The target was a resolvase/invertase-type recombinase catalytic domain-containing protein from Actinomycetes, possibly one domain of it: MMSGMTEGDQVAVLGVRVRLGAGATADDVRALKTWLERDEPLEELISGRNLRIEERTRADGPRGRLGPDLELVLQLLGDVATVVALTEYTTRAVKTWKNNRRRLQGDEPDTEIRQLGPDGE

The starting binder was a nanobody: EVQLVESGGGLVQPGGSLRLSCAASGQTVSKYTMGWFRQAPGQEREFVAAISFSDDTTDYSDSAEGRFTISRDNAKNTVYLQMNSLKPEDTGVYFCARESVSFPSRTYDVWGQGTQVTVSS

The two are predicted to dock like this:
Amino acid sequence: MMSGMTEGDQVAVLGVRVRLGAGATADDVRALKTWLERDEPLEELISGRNLRIEERTRADGPRGRLGPDLELVLQLLGDVATVVALTEYTTRAVKTWKNNRRRLQGDEPDTEIRQLGPDGE
Amino acid sequence: EVQLVESGGGLVQPGGSLRLSCAASGQTVSKYTMGWFRQAPGQEREFVAAISFSDDTTDYSDSAEGRFTISRDNAKNTVYLQMNSLKPEDTGVYFCARESVSFPSRTYDVWGQGTQVTVSS
């Protein structure tokens, strides 16, 4: 990952990153994306064009990586919500997804949720 | 369309009890922080109680603490305010409200029409 560009026009993604751990697949990432897009508070942000959820290939390389190659980025658009508030909504929505997965399939993948941007890293 | 409808207000003697209800439609109350506010004639609307979306943690104004209890029933999609040991200074219109998703936390953006509570000696 490139950071510290000297040209002064690089803008960090402001938002939240979600990764799945060992035992999860790319299909699980896509299922989680759909789940998050249907979560009422997140859906409200998306329909208001204040949030975008995208899949992207992880940049941390294959050595030592646990889980699928794909991650989710929940990108805030504009100044309407804070990264802290988005993190709270995302954490709750991921928790409910994990509980549903455990109930239906008997297991739940590890998840990593991290803030992106100048204040959260 | 999101709507909040309060009920359960009325006339009560000091020391009495009332339970207010806030029925929601167009949203799932457990996914949002919900609050109760009140307004006496000629006064500004003031915070009474809130229940958090994330873990049902509750918060109360100093005047409500110990006497009032906020709760919700997810099956009925309804938020309650149980008011005990009522005093004349509790007289006012009580509003149910939803905390904003799109703006900094602690701002409420969906409001009910209110229900009158009158405590008279």

The site was a largely helical surface, with the target's acidic D39, E40 and E44 around P41, and a second stretch bearing E88, Y89 and R92. In the binder's CDR1, T28 and Y32 hydrogen-bonded to E40, and K31 paired with D39. F53 in CDR2 lay against the second stretch. In CDR3, V101 nestled among the target's P41, E44, L45 and Y89, while R98 and D109 both sat near E44. Numbering runs sequentially along each chain, without an antibody scheme. All structures and binding effects were model predictions, and experiments might show otherwise.

Each candidate was compared with the template, the best design up to that point. The first carried F53R in CDR2 and was far less likely to bind, by the model. F53 had rested against the target's E88, Y89 and R92, whereas the arginine variant could not be placed reliably. Arginine might have paired with E88, but losing the ring and bringing a positive charge near R92 probably mattered more.

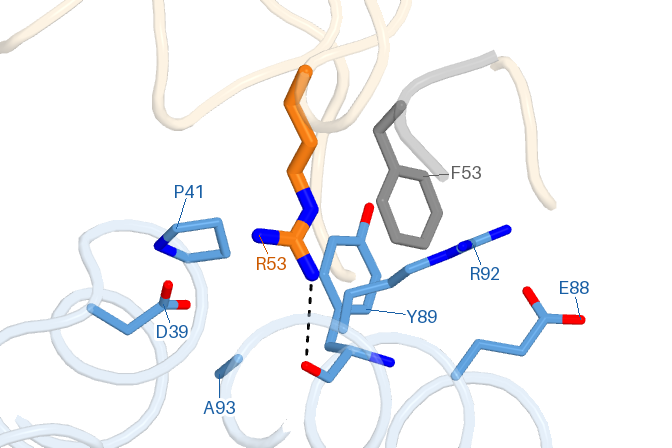
F53R is shown near target E88, Y89 and R92, with the old side chain gray, the new one orange and target residues blue. The close-ups each come from a single predicted structure, whose polar contacts are dashed; the discussion ignores those that don't recur across predictions.

S100D in CDR3 made predicted binding much less likely. The serine had only grazed the target's Y89, and the variant had no dependable pose. An added carboxylate may have been unwelcome against so acidic a site.

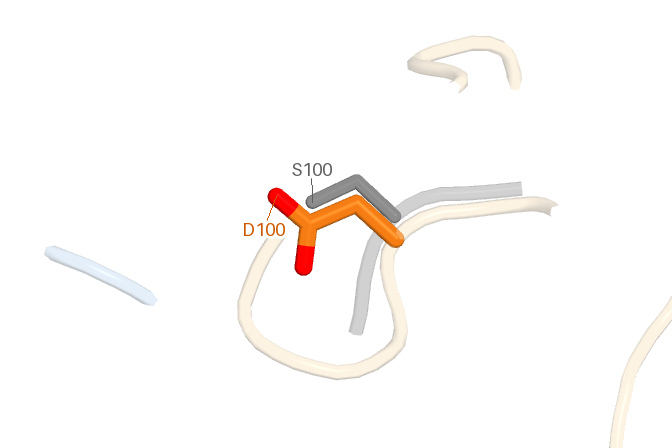
S100D is laid onto the template's pose, with no target residue close enough to draw.

The paired CDR3 replacements E99Y and S100F lowered the modelled likelihood of binding. Both original residues had made marginal contact with the target's Y89, and the new rings had no clear placement. Their bulk may have disturbed the loop, but the two effects could not be separated.

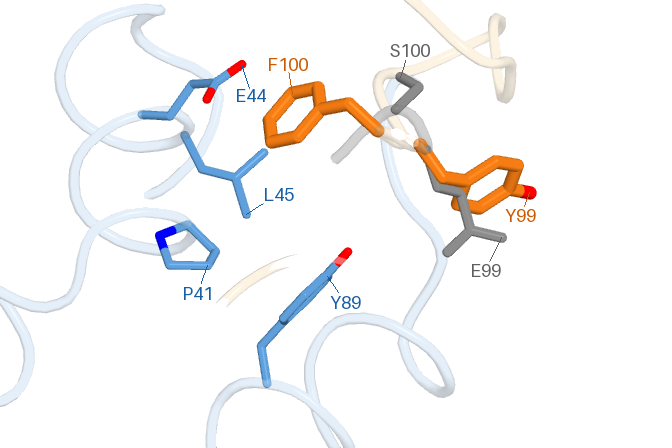
E99Y and S100F are overlaid on the template's pose beside target P41, E44, L45 and Y89.

With F103L, also in CDR3, the model judged the nanobody less likely to bind. F103 had just brushed the target's V80, and the leucine variant's position was uncertain. So faint a contact did not readily explain the loss.

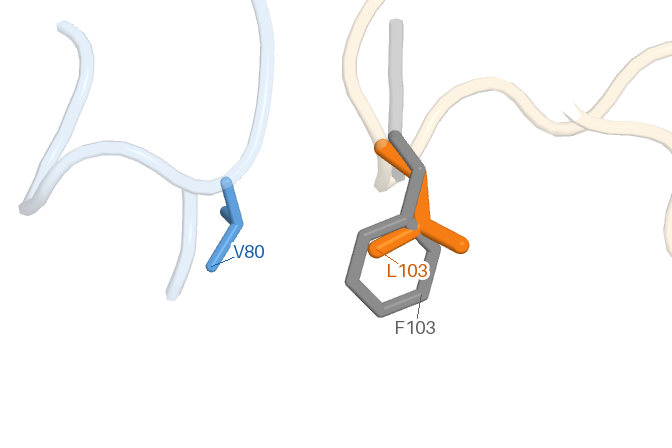
F103L is shown with target V80.

F53H gave a candidate predicted to be less likely to bind. No reliable arrangement replaced the phenylalanine's contacts with target E88, Y89 and R92. Histidine kept a flat ring, but a smaller, more polar one, presumably a poorer match for the nonpolar parts of those side chains.

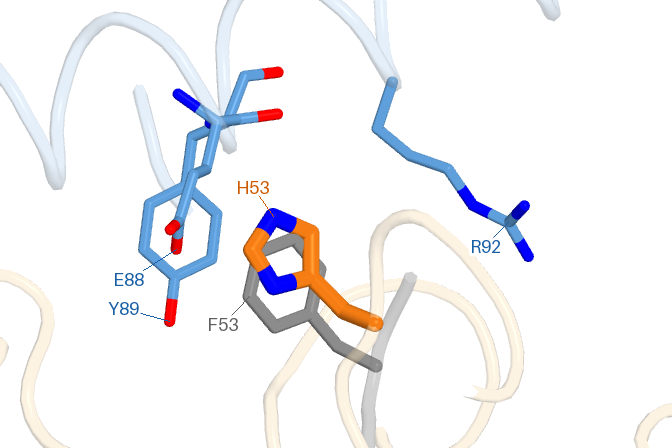
F53H appears beside target E88, Y89 and R92.

Reversing a CDR1 charge with K31D made binding less likely in the model. The lysine had formed a salt bridge with the target's D39 and leaned on E40 and P41. The variant's pose was unresolved, but an aspartate here would plausibly have repelled both acids.

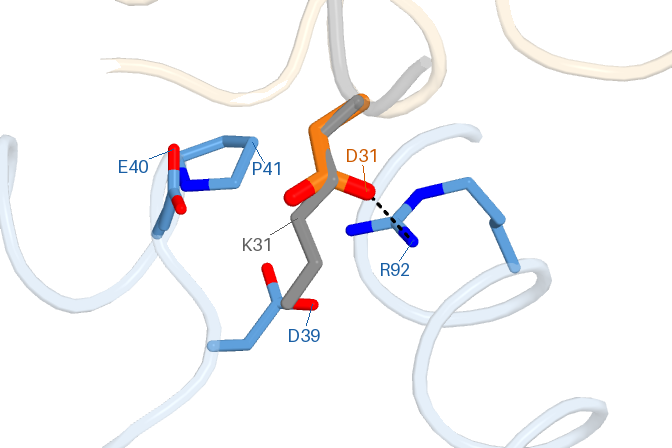
K31D is shown among target D39, E40, P41 and R92.

F53Y reduced the computed chance of binding. The phenylalanine's fit against target E88, Y89 and R92 gave way to an uncertain pose. Tyrosine added only a hydroxyl, suggesting little tolerance for extra length or polarity at the ring's tip.

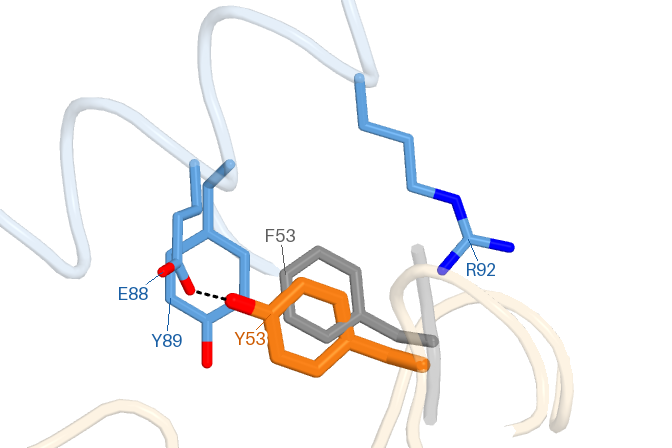
F53Y is drawn with target E88, Y89 and R92.

The K31Q candidate was about as likely to bind as the template, by the model, and was not kept. Glutamine lost the salt bridge to the target's D39 but stayed against E40 and P41. This implied that the charge pair contributed little, or that a neutral side chain could compensate for it.

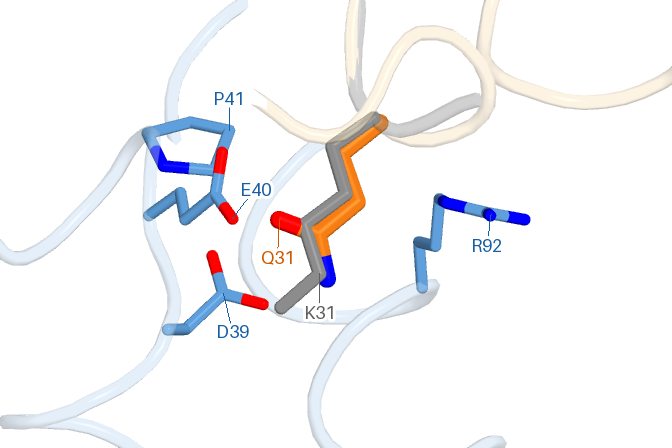
K31Q appears with target D39, E40, P41 and R92.

R98Y in CDR3 left the nanobody far less likely to bind, according to the prediction. Arginine had made a salt bridge with the target's E44, and no trustworthy pose emerged without it. Because the binder's D109 also lay near E44, R98 may have both anchored the loop and eased repulsion between the two acids.

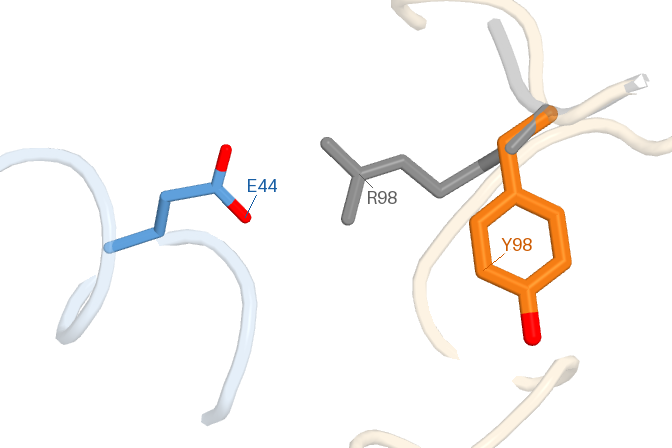
R98Y is superimposed on the template's pose next to target E44.

K31F made the nanobody more likely to bind, by the model, and this candidate became the template. Phenylalanine gave up the salt bridge to target D39, retained contact with E40 and P41, and reached R92. Since glutamine had shed the same charge without benefit, the gain probably came from the ring covering more surface.

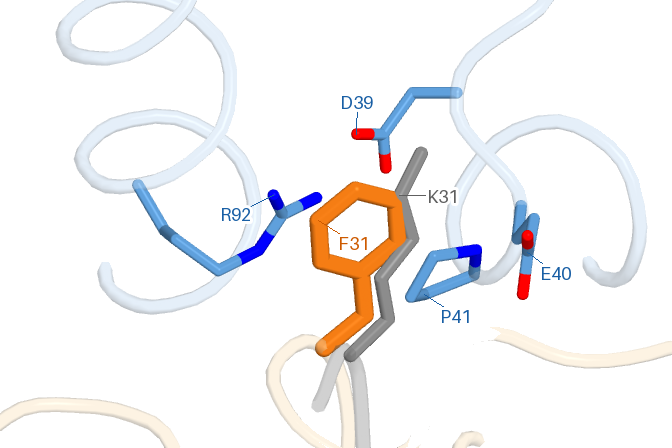
K31F is shown against target D39, E40, P41 and R92.

On the new template, F31I sharply lowered the predicted likelihood of binding. The ring had spanned the target's E40, P41 and R92, while the isoleucine variant found no convincing placement. Hydrophobicity alone was apparently insufficient, as a shorter, branched side chain lacked the ring's reach and flat face.

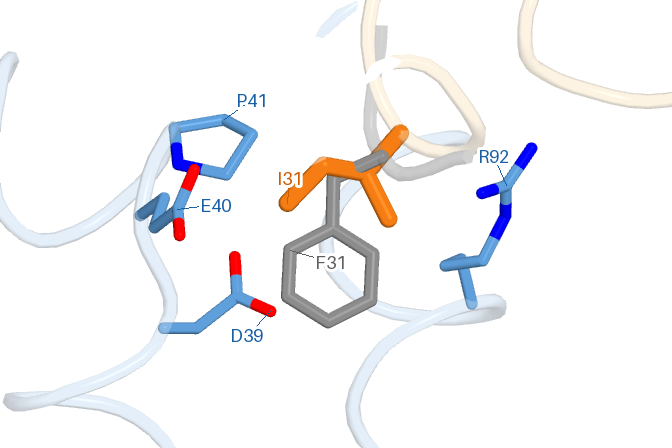
F31I is drawn beside target D39, E40, P41 and R92.

At the neighbouring position, Y32N produced a candidate that the model rated much less likely to bind. Tyrosine had hydrogen-bonded to the target's E40 and rested on P41. The variant's geometry was uncertain, but asparagine was probably too short to do both jobs.

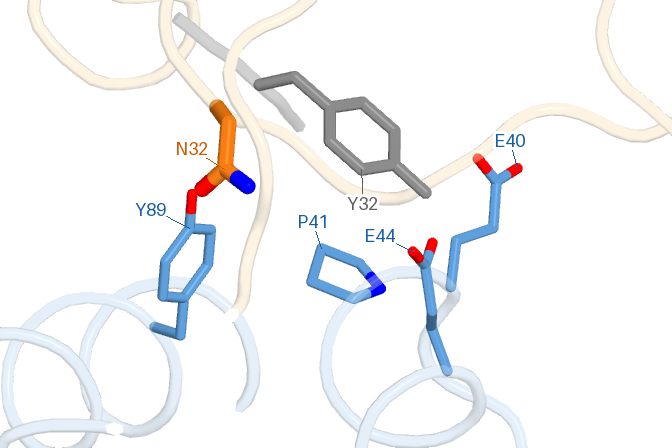
Y32N is laid onto the template's pose near target E40, P41, E44 and Y89.

Together, F31H and Y32D made computed binding far less likely. The two original rings had covered the target's E40, P41 and R92, and the double variant had no settled pose. Lost nonpolar surface and a new acid near E40 were both plausible causes, though neither replacement was tested alone.

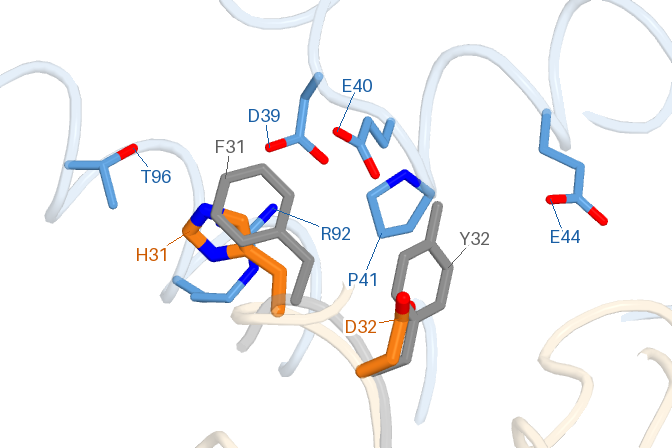
F31H and Y32D are overlaid on the template's pose near target D39, E40, P41, E44 and R92.

Combining Q27H in CDR1 with Y108W in CDR3 raised the modelled likelihood of binding, and both entered the template. Histidine, like glutamine before it, only skimmed the target's E40, and neither residue at binder position 108 touched the target consistently. The contacts did not explain the gain or show which replacement supplied it.

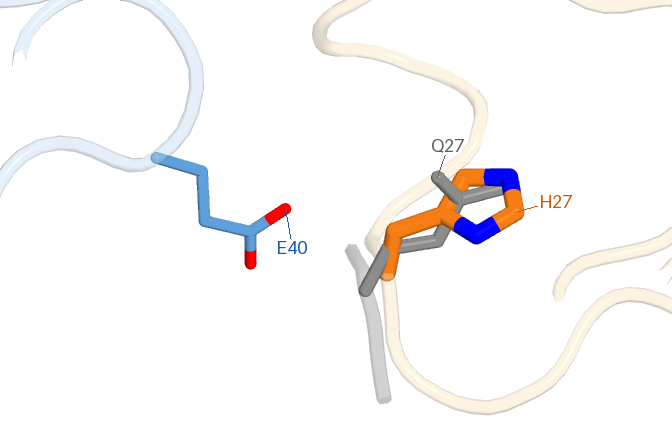
Q27H is shown with target E40.

The candidate with S102R in CDR3 was more likely to bind, by the model, and was carried forward. Serine had lightly touched the target's L45, N50 and A81. Arginine hydrogen-bonded to N50, and its backbone formed a hydrogen bond with that of A81. The latter needed no particular side chain, so the replacement may have helped partly by seating the loop differently.

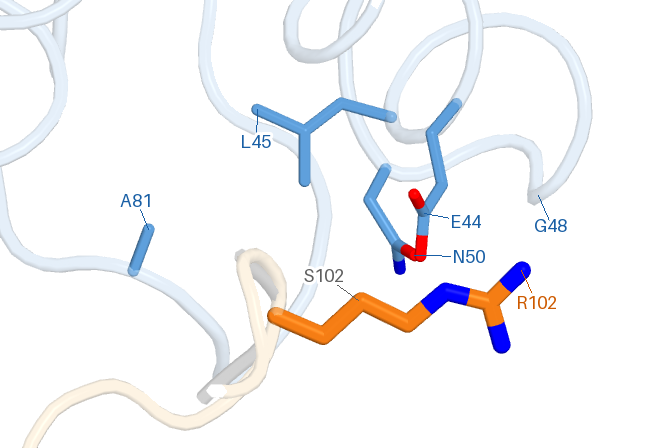
S102R appears among target E44, L45, G48, N50 and A81.

F53Y, tried again on this template, made binding far less likely in the prediction. Tyrosine gained a hydrogen bond to the target's E88 and stayed against E88 and Y89, but lost the phenylalanine's contact with R92. The new bond apparently did not repay that loss, perhaps because both polar groups had to shed water to form it.

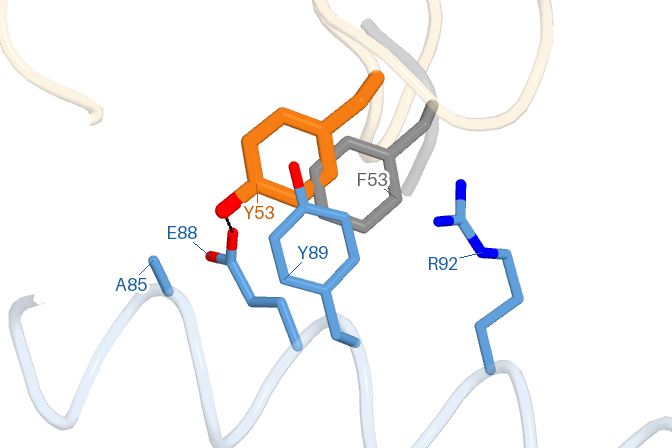
F53Y is shown beside target A85, E88, Y89 and R92.

S54Y in CDR2 increased the predicted chance of binding and was retained. Serine had scarcely reached the target's E88, whereas tyrosine lay against both E88 and T91. The larger side chain seemed to extend the interface along the helix while leaving the binder's F53 contacts intact.

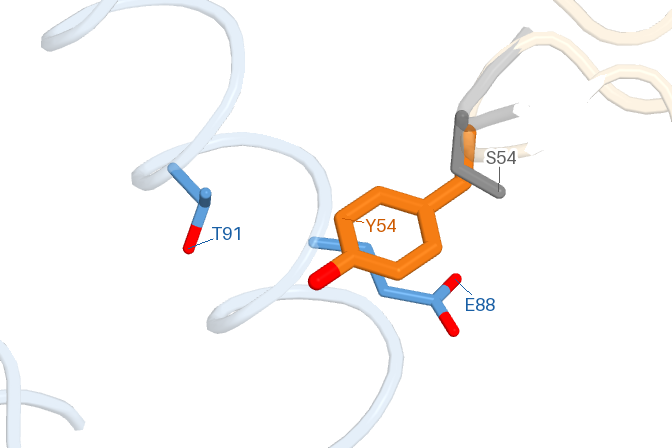
S54Y is drawn with target E88 and T91.

The best design carried Q27H, K31F, S54Y, S102R and Y108W, and by the model it was far more likely to bind than the start: EVQLVESGGGLVQPGGSLRLSCAASGHTVSFYTMGWFRQAPGQEREFVAAISFYDDTTDYSDSAEGRFTISRDNAKNTVYLQMNSLKPEDTGVYFCARESVRFPSRTWDVWGQGTQVTVSS

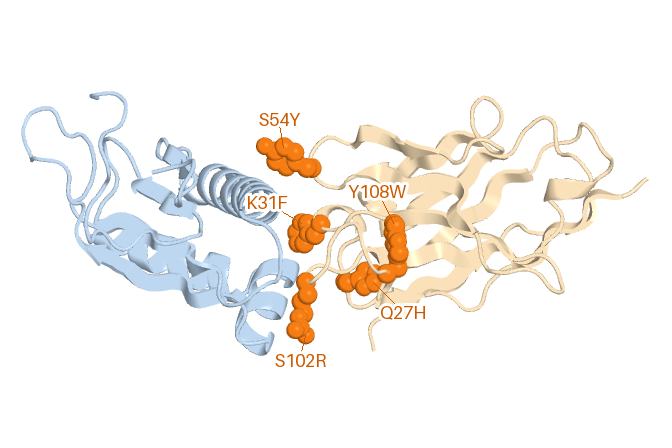
The final complex shows the target in pale blue and the binder in pale orange, with side chains that differ from the start as orange spheres.

Overall, the predictions favored aromatic rings over the target's helices, supported by a few polar anchors. In the binder's CDR1, that meant phenylalanine at 31 across the target's E40, P41 and R92, with T28 and Y32 hydrogen-bonding to E40. In CDR2, it meant phenylalanine at 53, which outranked every alternative tried, and tyrosine at 54 reaching the target's T91.

In CDR3, the model favored R98 opposite the target's E44 and arginine at 102, whose backbone bond to target A81 persisted in the final complex although its bond to N50 did not. The binder's F103 ended up resting against target V80. V101 supplied central nonpolar contact, though it, like T28, was never varied. The predictions argued against new acids at binder positions 31 and 100, non-aromatic side chains at 32 and 103, isoleucine at 31, added polarity at 53, and giving up the arginine at 98.